The target is a pentatricopeptide repeat-containing protein from the blackberry Rubus argutus, possibly a single domain of it. Its site is a largely helical surface where hydrophobic side chains lie beside polar and charged ones. The binder is a nanobody, and residues are numbered sequentially along each chain, not by an antibody convention.

Target sequence: MKDLDCKANTVTYNVLMQMFAESKSTDMVLKLKKEMDENEVEPNGNTYKVLISMYCAMGHWNNAYKFCREMIEEKCLKPSMPVYEMVLKQLRKAGQLRKHEELVETMVDRGFATRPLAV

Starting nanobody: DVQLVESGGGLVQPGGSLRLSCAASGRTLSNSVNGWFRQAPGKEREFVVAILPNFIFHDAVSLEGRFTISRDNAKNTVYLQINSLRPEDTAVYYCASVNYVPNGGDTDSDFISYWGQGTLVTVSS

Predicted structure:
């Protein structure tokens, strides 16, 4: 893919990625994310929302979890509560209890969320 | 609401040219990302080209410069000029539009994509 010129910014990539996610063109979404990184255009919360939402809709919990971890740990970005809950839901449906707890622990330790109370 | 209507499809000979139109209502296309996709029978939908407020995004490797996008803001219409048509260009061509928030704003969680119904291009000898 030849590719956005050096004028593209985060909003540009996010909107293109959303368009491709809507067309179910997962490979194009990933190519744009890679190009974004290679051109040193910083992803933001909406970048990860597009990626995570796409994989959650596909039932691909592992990729959704991977990008959620990348968002928090590599980019130091706070997931919105809807994004966080979406990933937790996918992990529960997949029986991934260890990864579910790891994500909760990370969010609580970072001060991004409170631990749910068991009733 | 945004409504997108494609037109300009039809039967054309190999080597010919065709211009597709995507007329929009309910939103100004100059403030949007507008793209063309196509889907041949039995194949997945394929990206062709997109136009943004300030530049054009191509997948140049697969299309060899035969496809040119343009926008007429006065008519709120996006065009796809297809030259040197080949039988493998036979497909339904779709116009898409996605909201664009310029200058440092994030698009919010409600990215809204609109798709037209498609216009059929048939290339045969």
């Amino acid at each position: 893919m030849k590719d956005l010129d050096c004028k593209a910014n985060t909003v540009t990539y996010n909107v293109l990625m959303q368009m491709f996610a809507e067309s179910k063109s997962t490979d194009m979404v990933l190519k744009l994310k890679k190009e974004m990184d290679e051109n040193e255009v910083e992803p933001n919360g909406n970048t990860y929302k597009v990626l995570i939402s796409m994989y959650c809709a596909m039932g691909h919990w592992n990729n959704a979890y991977k990008f959620c971890r990348e968002m928090i740990e590599e980019k130091c970005l706070k997931p919105s509560m809807p994004v966080y809950e979406m990933v937790l839901k996918q992990l529960r449906k997949a029986g991934q209890l260890r990864k579910h707890e790891e994500l909760v622990e990370t969010m609580v330790d970072r001060g991004f969320a409170t631990r749910p109370l068991a009733v | 609401d945004v409504q997108l209507v494609e037109s300009g499809g039809g039967l054309v000979q190999p080597g010919g040219s065709l211009r597709l139109s995507c007329a929009a209502s309910g939103r100004t296309l100059s403030n949007s990302v507008n793209g063309w996709f196509r889907q041949a029978p039995g194949k997945e939908r394929e990206f062709v080209v997109a136009i943004l407020p300030n530049f054009i995004f191509h997948d140049a490797v697969s299309l060899e410069g035969r496809f040119t996008i343009s926008r007429d803001n006065a008519k709120n219409t996006v065009y796809l000029q297809i030259n040197s048509l080949r039988p493998e260009d036979t497909a339904v061509y779709y116009c898409a539009s996605v909201n664009y928030v310029p200058n440092g704003g994030d698009t919010d969680s409600d990215f809204i994509s609109y798709w037209g119904q498609g216009t059929l291009v048939t290339v045969s000898s």

All structures and binding effects described here are computed, and none is measured. Every mutation is in the nanobody, and each mutant is compared with the baseline, the best design up to that point.

The first mutant changes Val33 to Tyr in CDR1, where the valine rests against target Val15 and Met19. Applied to the baseline, the mutation is predicted to disfavor binding. The tyrosine touches target Val11 and Val15, the nanobody shifts, and its Trp115 leaves target Ser23. The ring is probably too large for the space the valine fills.

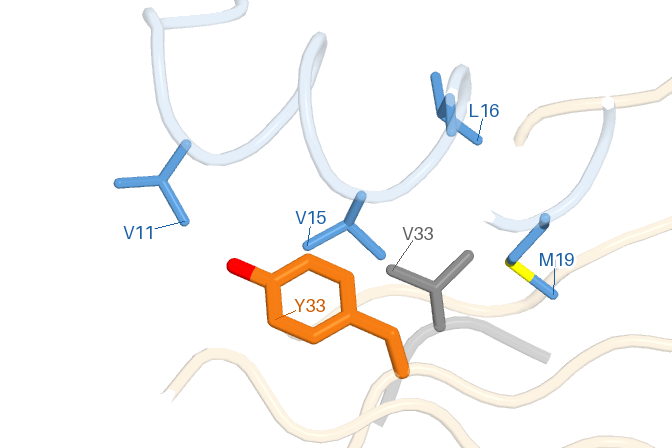
Val33 to Tyr near target Val11, Val15 and Met19, with the old side chain gray, the new one orange and target residues blue. In every panel, a dashed line is a polar contact in that particular model; only those that persist from model to model count as bonds in the text.

The next mutant combines Leu52 to Gln and His58 to Asp in CDR2 with Tyr100 to Trp in CDR3. On the target, Leu52 contacts Thr12, His58 grazes Met1 to Asp3, and Tyr100 lies against Val11 and Val15. Predicted binding is greatly diminished. No reliable pose emerges, and the blame cannot be divided among the mutations.

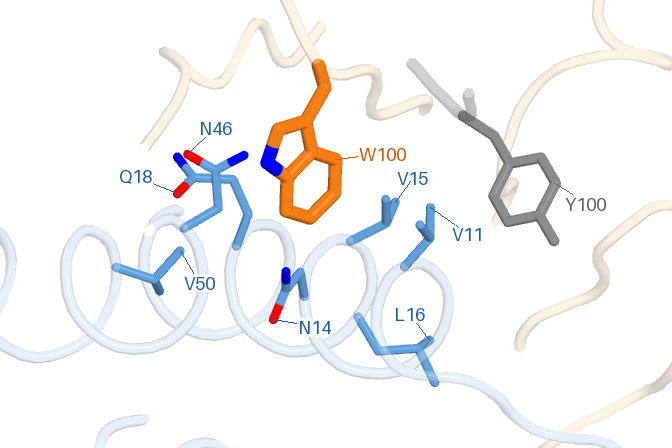
Tyr100 to Trp, laid onto the earlier pose, near target Val11, Asn14 and Val15.

Asp106 to Tyr alters a CDR3 residue with no steady partner on the target. The mutation pushes predicted binding downward. The tyrosine does reach target Asn46, so the contacts leave the decline unexplained.

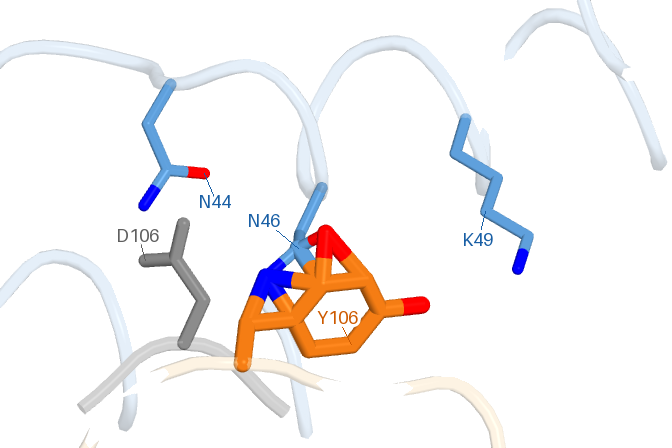
Asp106 to Tyr near target Asn44, Asn46 and Lys49.

Phe111 to Ser replaces a CDR3 ring that sits against target Asn14, Gln18 and Val50. The prediction is that binding is sharply down. The mutant finds no dependable placement, which suggests that the ring is an anchor that a small hydroxyl side chain cannot replace.

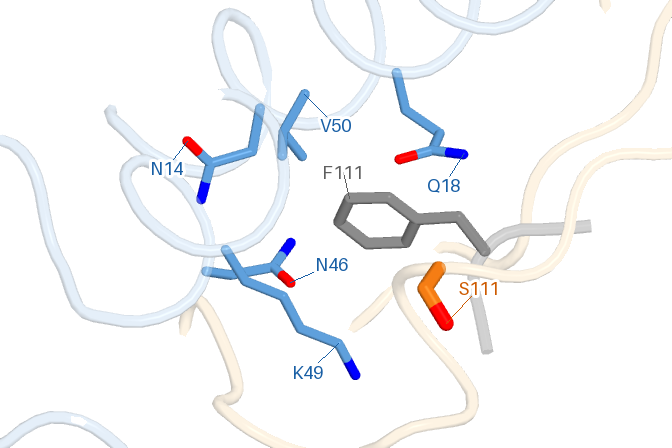
Phe111 to Ser near target Asn14, Gln18 and Val50.

Tyr100 to Gly removes the side chain that covers target Val11 and Val15. In the model, this is a large loss for binding. The complex has no convincing arrangement. Glycine offers no side-chain surface and loosens the backbone, and either effect could unsettle CDR3.

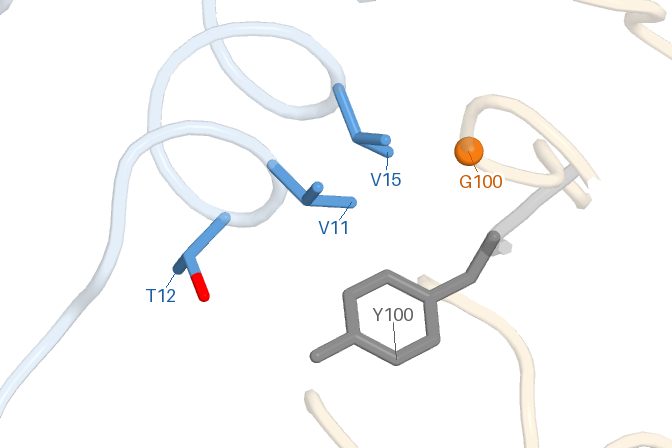
Tyr100 to Gly near target Val11, Thr12 and Val15.

His58 to Trp enlarges a residue that only brushes the start of the target chain. Binding is expected to be weaker than the baseline's. The tryptophan meets target Met1, Asp3, Leu4 and Leu16, and nanobody Ile56 and Phe111 pick up contacts. However, nanobody Phe57 loses target Leu4 and Leu16, and Phe55 loses target Thr12. The new ring seems to compete with its neighbors for the same surface.

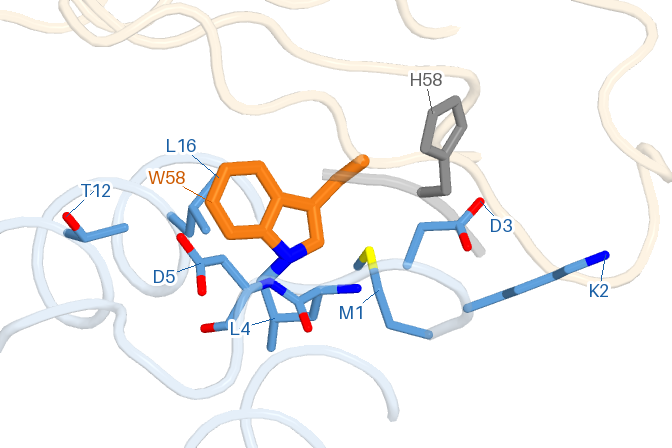
His58 to Trp near target Met1, Asp3, Leu4 and Leu16.

Ala50 to Ser and Phe57 to Leu, both in CDR2, come together with Thr107 to Val in CDR3. Ala50 lightly touches target Leu16 and Met19, and Thr107 skims target Asn46, while Phe57 spreads across target Met1, Leu4, Leu16, Phe20 and Leu32. The combination is predicted to disfavor binding strongly. No trustworthy pose results. Shrinking the ring on this hydrophobic patch is a plausible cause, though it is not tested alone.

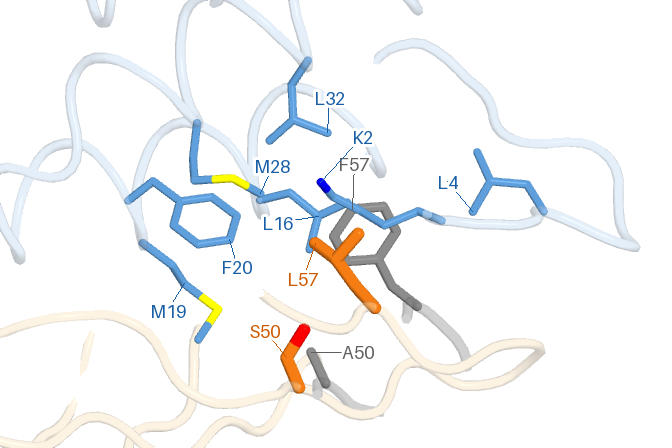
Phe57 to Leu and Ala50 to Ser near target Leu16, Met19, Phe20 and Leu32.

Another mutant carries Phe55 to Asn and His58 to Thr in CDR2, plus Asn99 to Ile in CDR3. Phe55 leans on target Leu4, Ala8 and Thr12, whereas His58 and Asn99 barely reach the target. Computed binding is severely diminished. The model cannot place this nanobody with confidence. A small amide would poorly replace the ring's nonpolar surface, but the other mutations may also contribute.

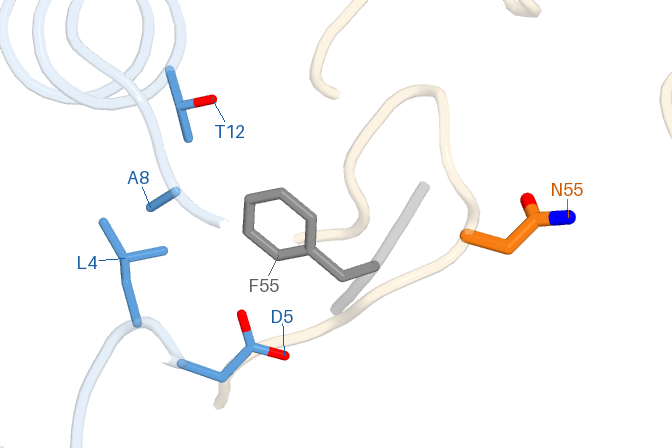
Phe55 to Asn, laid onto the earlier pose, near target Leu4, Ala8 and Thr12.

Val98 to Ile lengthens a CDR3 side chain nestled among target Val15, Gln18 and Met19. Predicted binding hardly moves, and valine stays. Isoleucine keeps Val15 and Met19 but not Gln18, while nanobody Phe111 gains target Val15 and nanobody Val33 loses Met19. The extra carbon apparently just redistributes the packing.

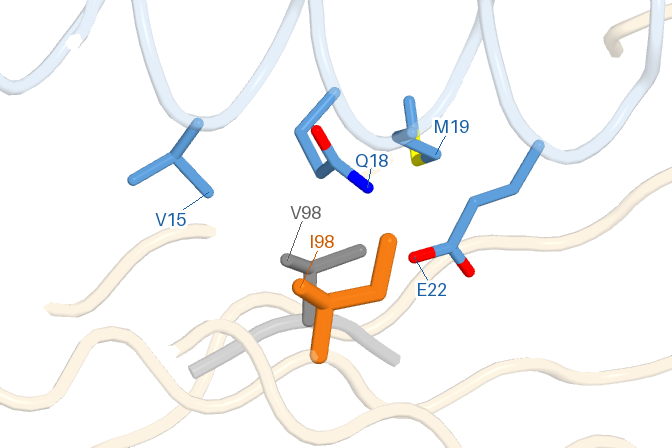
Val98 to Ile near target Val15, Gln18 and Met19.

Asp108 to Glu extends a CDR3 acid that scarcely touches target Asn46. By the calculation, binding is up, and this mutant becomes the baseline. Glutamate lies against target Lys49 and hydrogen-bonds to target Ser80, and nanobody Phe111 adds target Val15. The added methylene probably brings the same charge within reach of polar partners. In this baseline, nanobody Tyr100 also hydrogen-bonds to target Asn14, and nanobody Asp110 forms a salt bridge with Lys49.

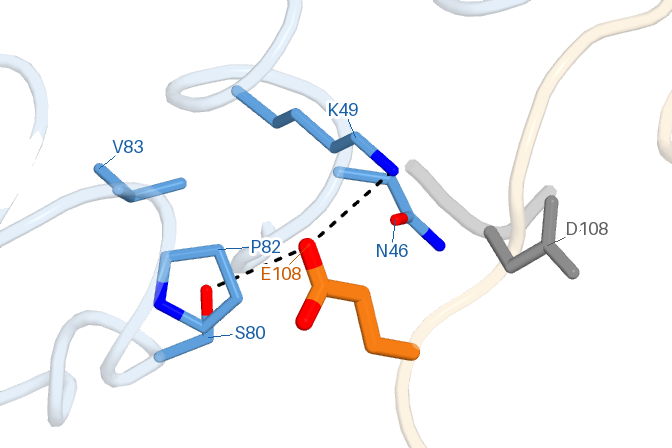
Asp108 to Glu, with the old binder laid onto the new pose, near target Asn46, Lys49 and Ser80.

Ser109 to Gly trims a CDR3 residue whose backbone hydrogen-bonds to target Lys49. The mutation is predicted to make little difference to binding and is not kept. Glycine bonds to both target Asn46 and Lys49, while nanobody Tyr100 lets go of target Asn14 and Val15. Since position 109 interacts through its main chain, the serine side chain appears dispensable.

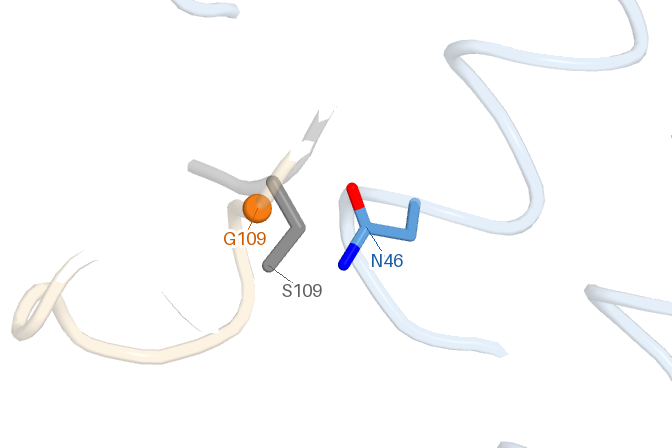
Ser109 to Gly near target Asn46.

Asp59 to Ser changes a CDR2 residue that touched target Met1 at the start but has no steady contact in this baseline. Binding is expected to be on par with the baseline's, which stands. Serine finds no lasting partner either, as might be expected at the rim of an interface.

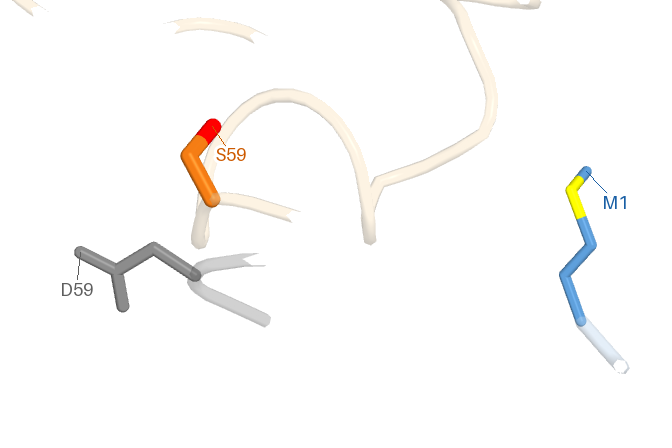
Asp59 to Ser near target Met1.

Asp110 to Gln neutralizes the CDR3 side of the salt bridge to target Lys49. On this baseline, the mutation disfavors predicted binding. Glutamine only grazes the lysine, nanobody Tyr100 loses target Asn14 and Asn46, and nanobody Val98 loses target Gln18. The acid may both attract the lysine and help position the loop.

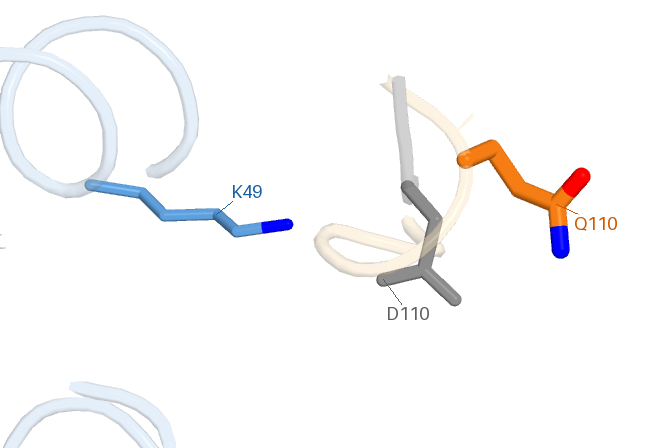
Asp110 to Gln near target Lys49.

Asp110 to Leu puts a hydrocarbon in place of the same partner of target Lys49. Modelled binding is greatly diminished. Leucine hardly meets the lysine, and nanobody Tyr100 again loses target Asn14 and Asn46. Lacking even glutamine's polarity, leucine is probably a still poorer neighbor for a charged amine.

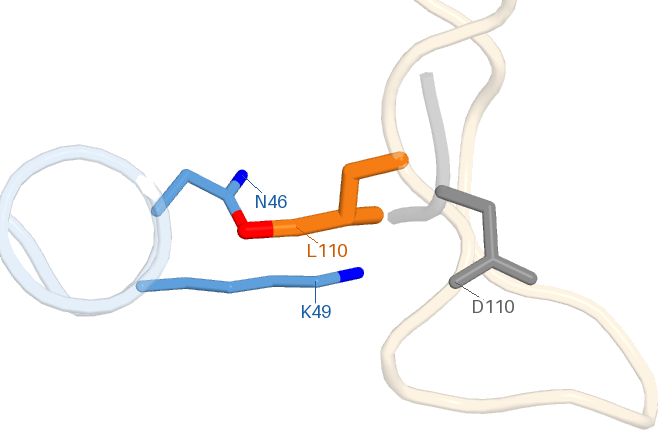
Asp110 to Leu near target Asn46 and Lys49.

Leu52 to Tyr, Ser109 to Glu and Phe111 to Met are made together. On the target, Leu52 touches Thr12 and Leu16, the backbone of Ser109 bonds to Lys49, and Phe111 covers Asn14, Val15, Gln18 and Val50. The set drives predicted binding far downward. The pose shifts, and the new residues hydrogen-bond with target Thr12, Asn46 and Gln18, respectively. Yet methionine misses Val15 and Val50, tyrosine misses Leu16, and nanobody Phe37, Phe47 and Phe55 each give up a contact. The new bonds seemingly cannot repay the disturbed packing, though no mutation is isolated.

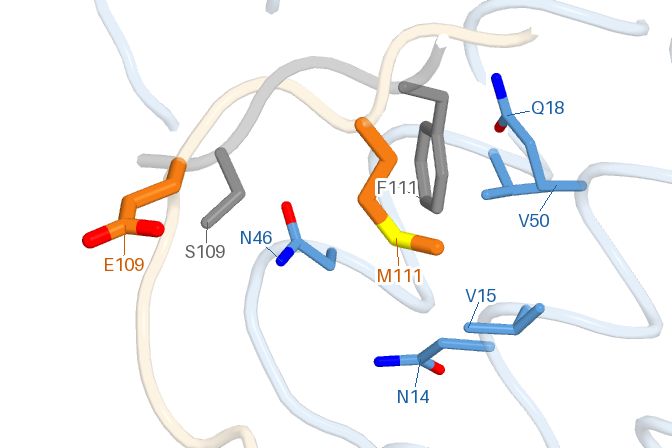
Phe111 to Met and Ser109 to Glu near target Asn14, Gln18, Asn46 and Val50.

Val33 to Tyr returns, joined by Ile56 to Leu in CDR2 and Tyr100 to Glu. Val33 contacts target Val15 and Met19, Ile56 brushes target Asp3, and Tyr100 touches target Val11, Asn14, Val15 and Asn46. The forecast is that binding is steeply down. No credible pose is found. Tyr33 was already unfavorable alone, and a charge beside the target's valines may add to the cost.

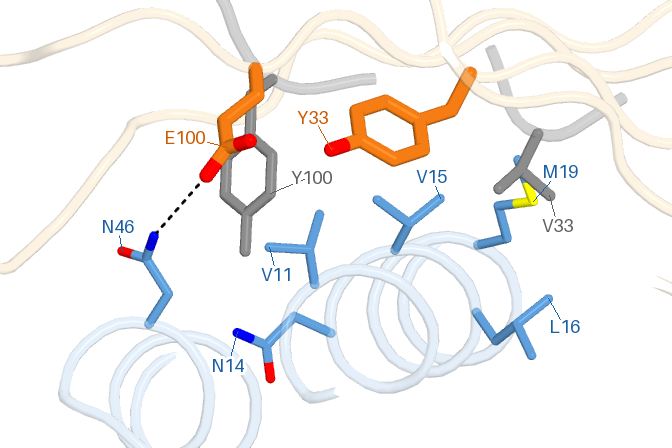
Tyr100 to Glu and Val33 to Tyr near target Val11, Val15 and Met19.

Asp59 to Ser and Ser109 to Gly are now combined with Tyr100 to Val. Asp59 has no steady partner, Ser109 bonds to target Lys49, and Tyr100 spans target Val11, Asn14, Val15 and Asn46. This is a predicted gain for binding, and all three mutations enter the baseline. Ser59 remains free, and Val100 only skims Val15 and Asn46. Nanobody Glu108, Gly109 and Phe111 gather around Asn46, the first two through hydrogen bonds. Meanwhile, Glu108 leaves target Lys49 and Ser80, and the salt bridge from nanobody Asp110 disappears.

Ser59 and Gly109 were each neutral alone, which points to Val100 or to cooperation among the mutations. A compact, branched side chain may let the loop settle against Asn46 while restraining the backbone as Gly100 could not.

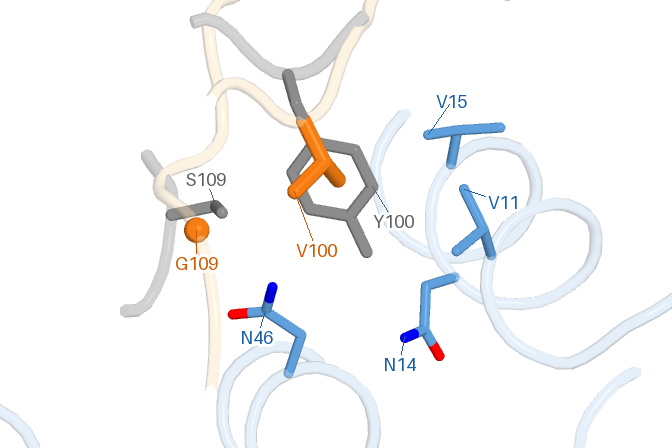
Tyr100 to Val and Ser109 to Gly near target Val11, Asn14, Val15 and Asn46.

Glu108 to Arg reverses the charge of a residue that now rests on target Gly45 and hydrogen-bonds to the backbone of target Asn46. Binding is expected to be much weaker than the baseline's. Arginine barely reaches Asn46, and nanobody Phe47 loses target Met19. Arginine's side chain cannot accept hydrogen bonds as a carboxylate does, and target Lys49 may repel it.

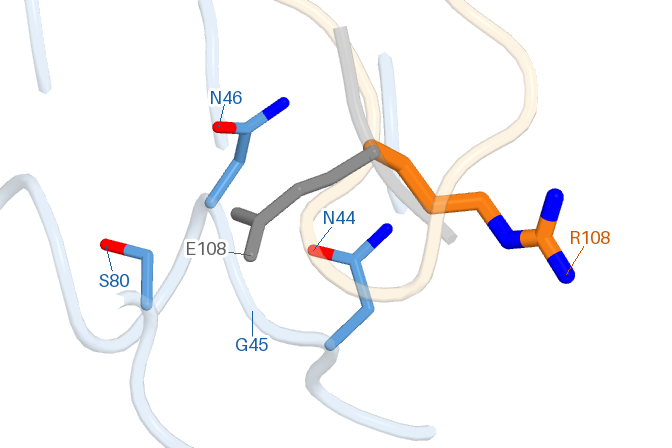
Glu108 to Arg near target Asn44, Gly45, Asn46 and Ser80.

The best design therefore carries Asp59 to Ser, Tyr100 to Val, Asp108 to Glu and Ser109 to Gly. Its interface is modelled with confidence, and it is predicted to bind far better than the starting nanobody.

Final nanobody: DVQLVESGGGLVQPGGSLRLSCAASGRTLSNSVNGWFRQAPGKEREFVVAILPNFIFHSAVSLEGRFTISRDNAKNTVYLQINSLRPEDTAVYYCASVNVVPNGGDTEGDFISYWGQGTLVTVSS

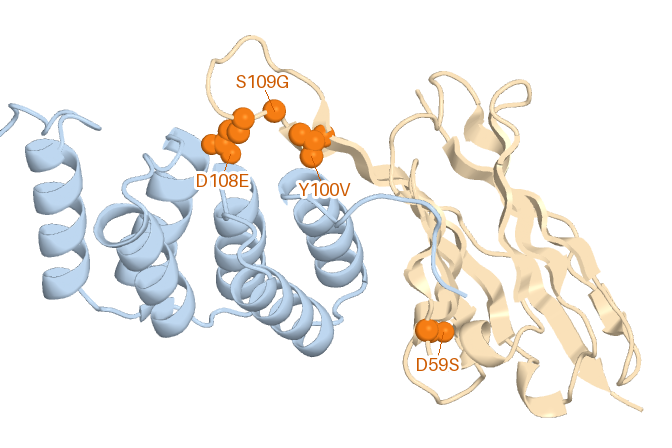
The whole final complex, with the target pale blue, the nanobody pale orange and the side chains that differ from the start as orange spheres.

The predictions favor a binder that covers this target's hydrophobic helical face with closely fitted nonpolar side chains. Compact residues suit nanobody positions 33 and 98, over target Val15 and Met19. Framework Phe37 and Phe47, never varied, lie on target Met19 and Phe20, while nanobody Leu52, Phe55 and Phe57 cover the stretch from target Thr12 and Leu16 to Met28 and Leu32. Position 111 appears to need its ring against target Asn14, Gln18 and Val50.

At the polar edge, the predictions favor glutamate at nanobody position 108 beside target Asn46, and valine at 100 in company with Gly109 and Ser59. Nanobody Ser113 and Trp115, also unvaried, hydrogen-bond to target Glu22. Asp110 is best retained, although its salt bridge is absent from the final model. The changes to avoid are bulky rings at 33, 58 or 106, glycine at 100, a small polar residue at 111, a positive charge at 108 and a hydrocarbon at 110.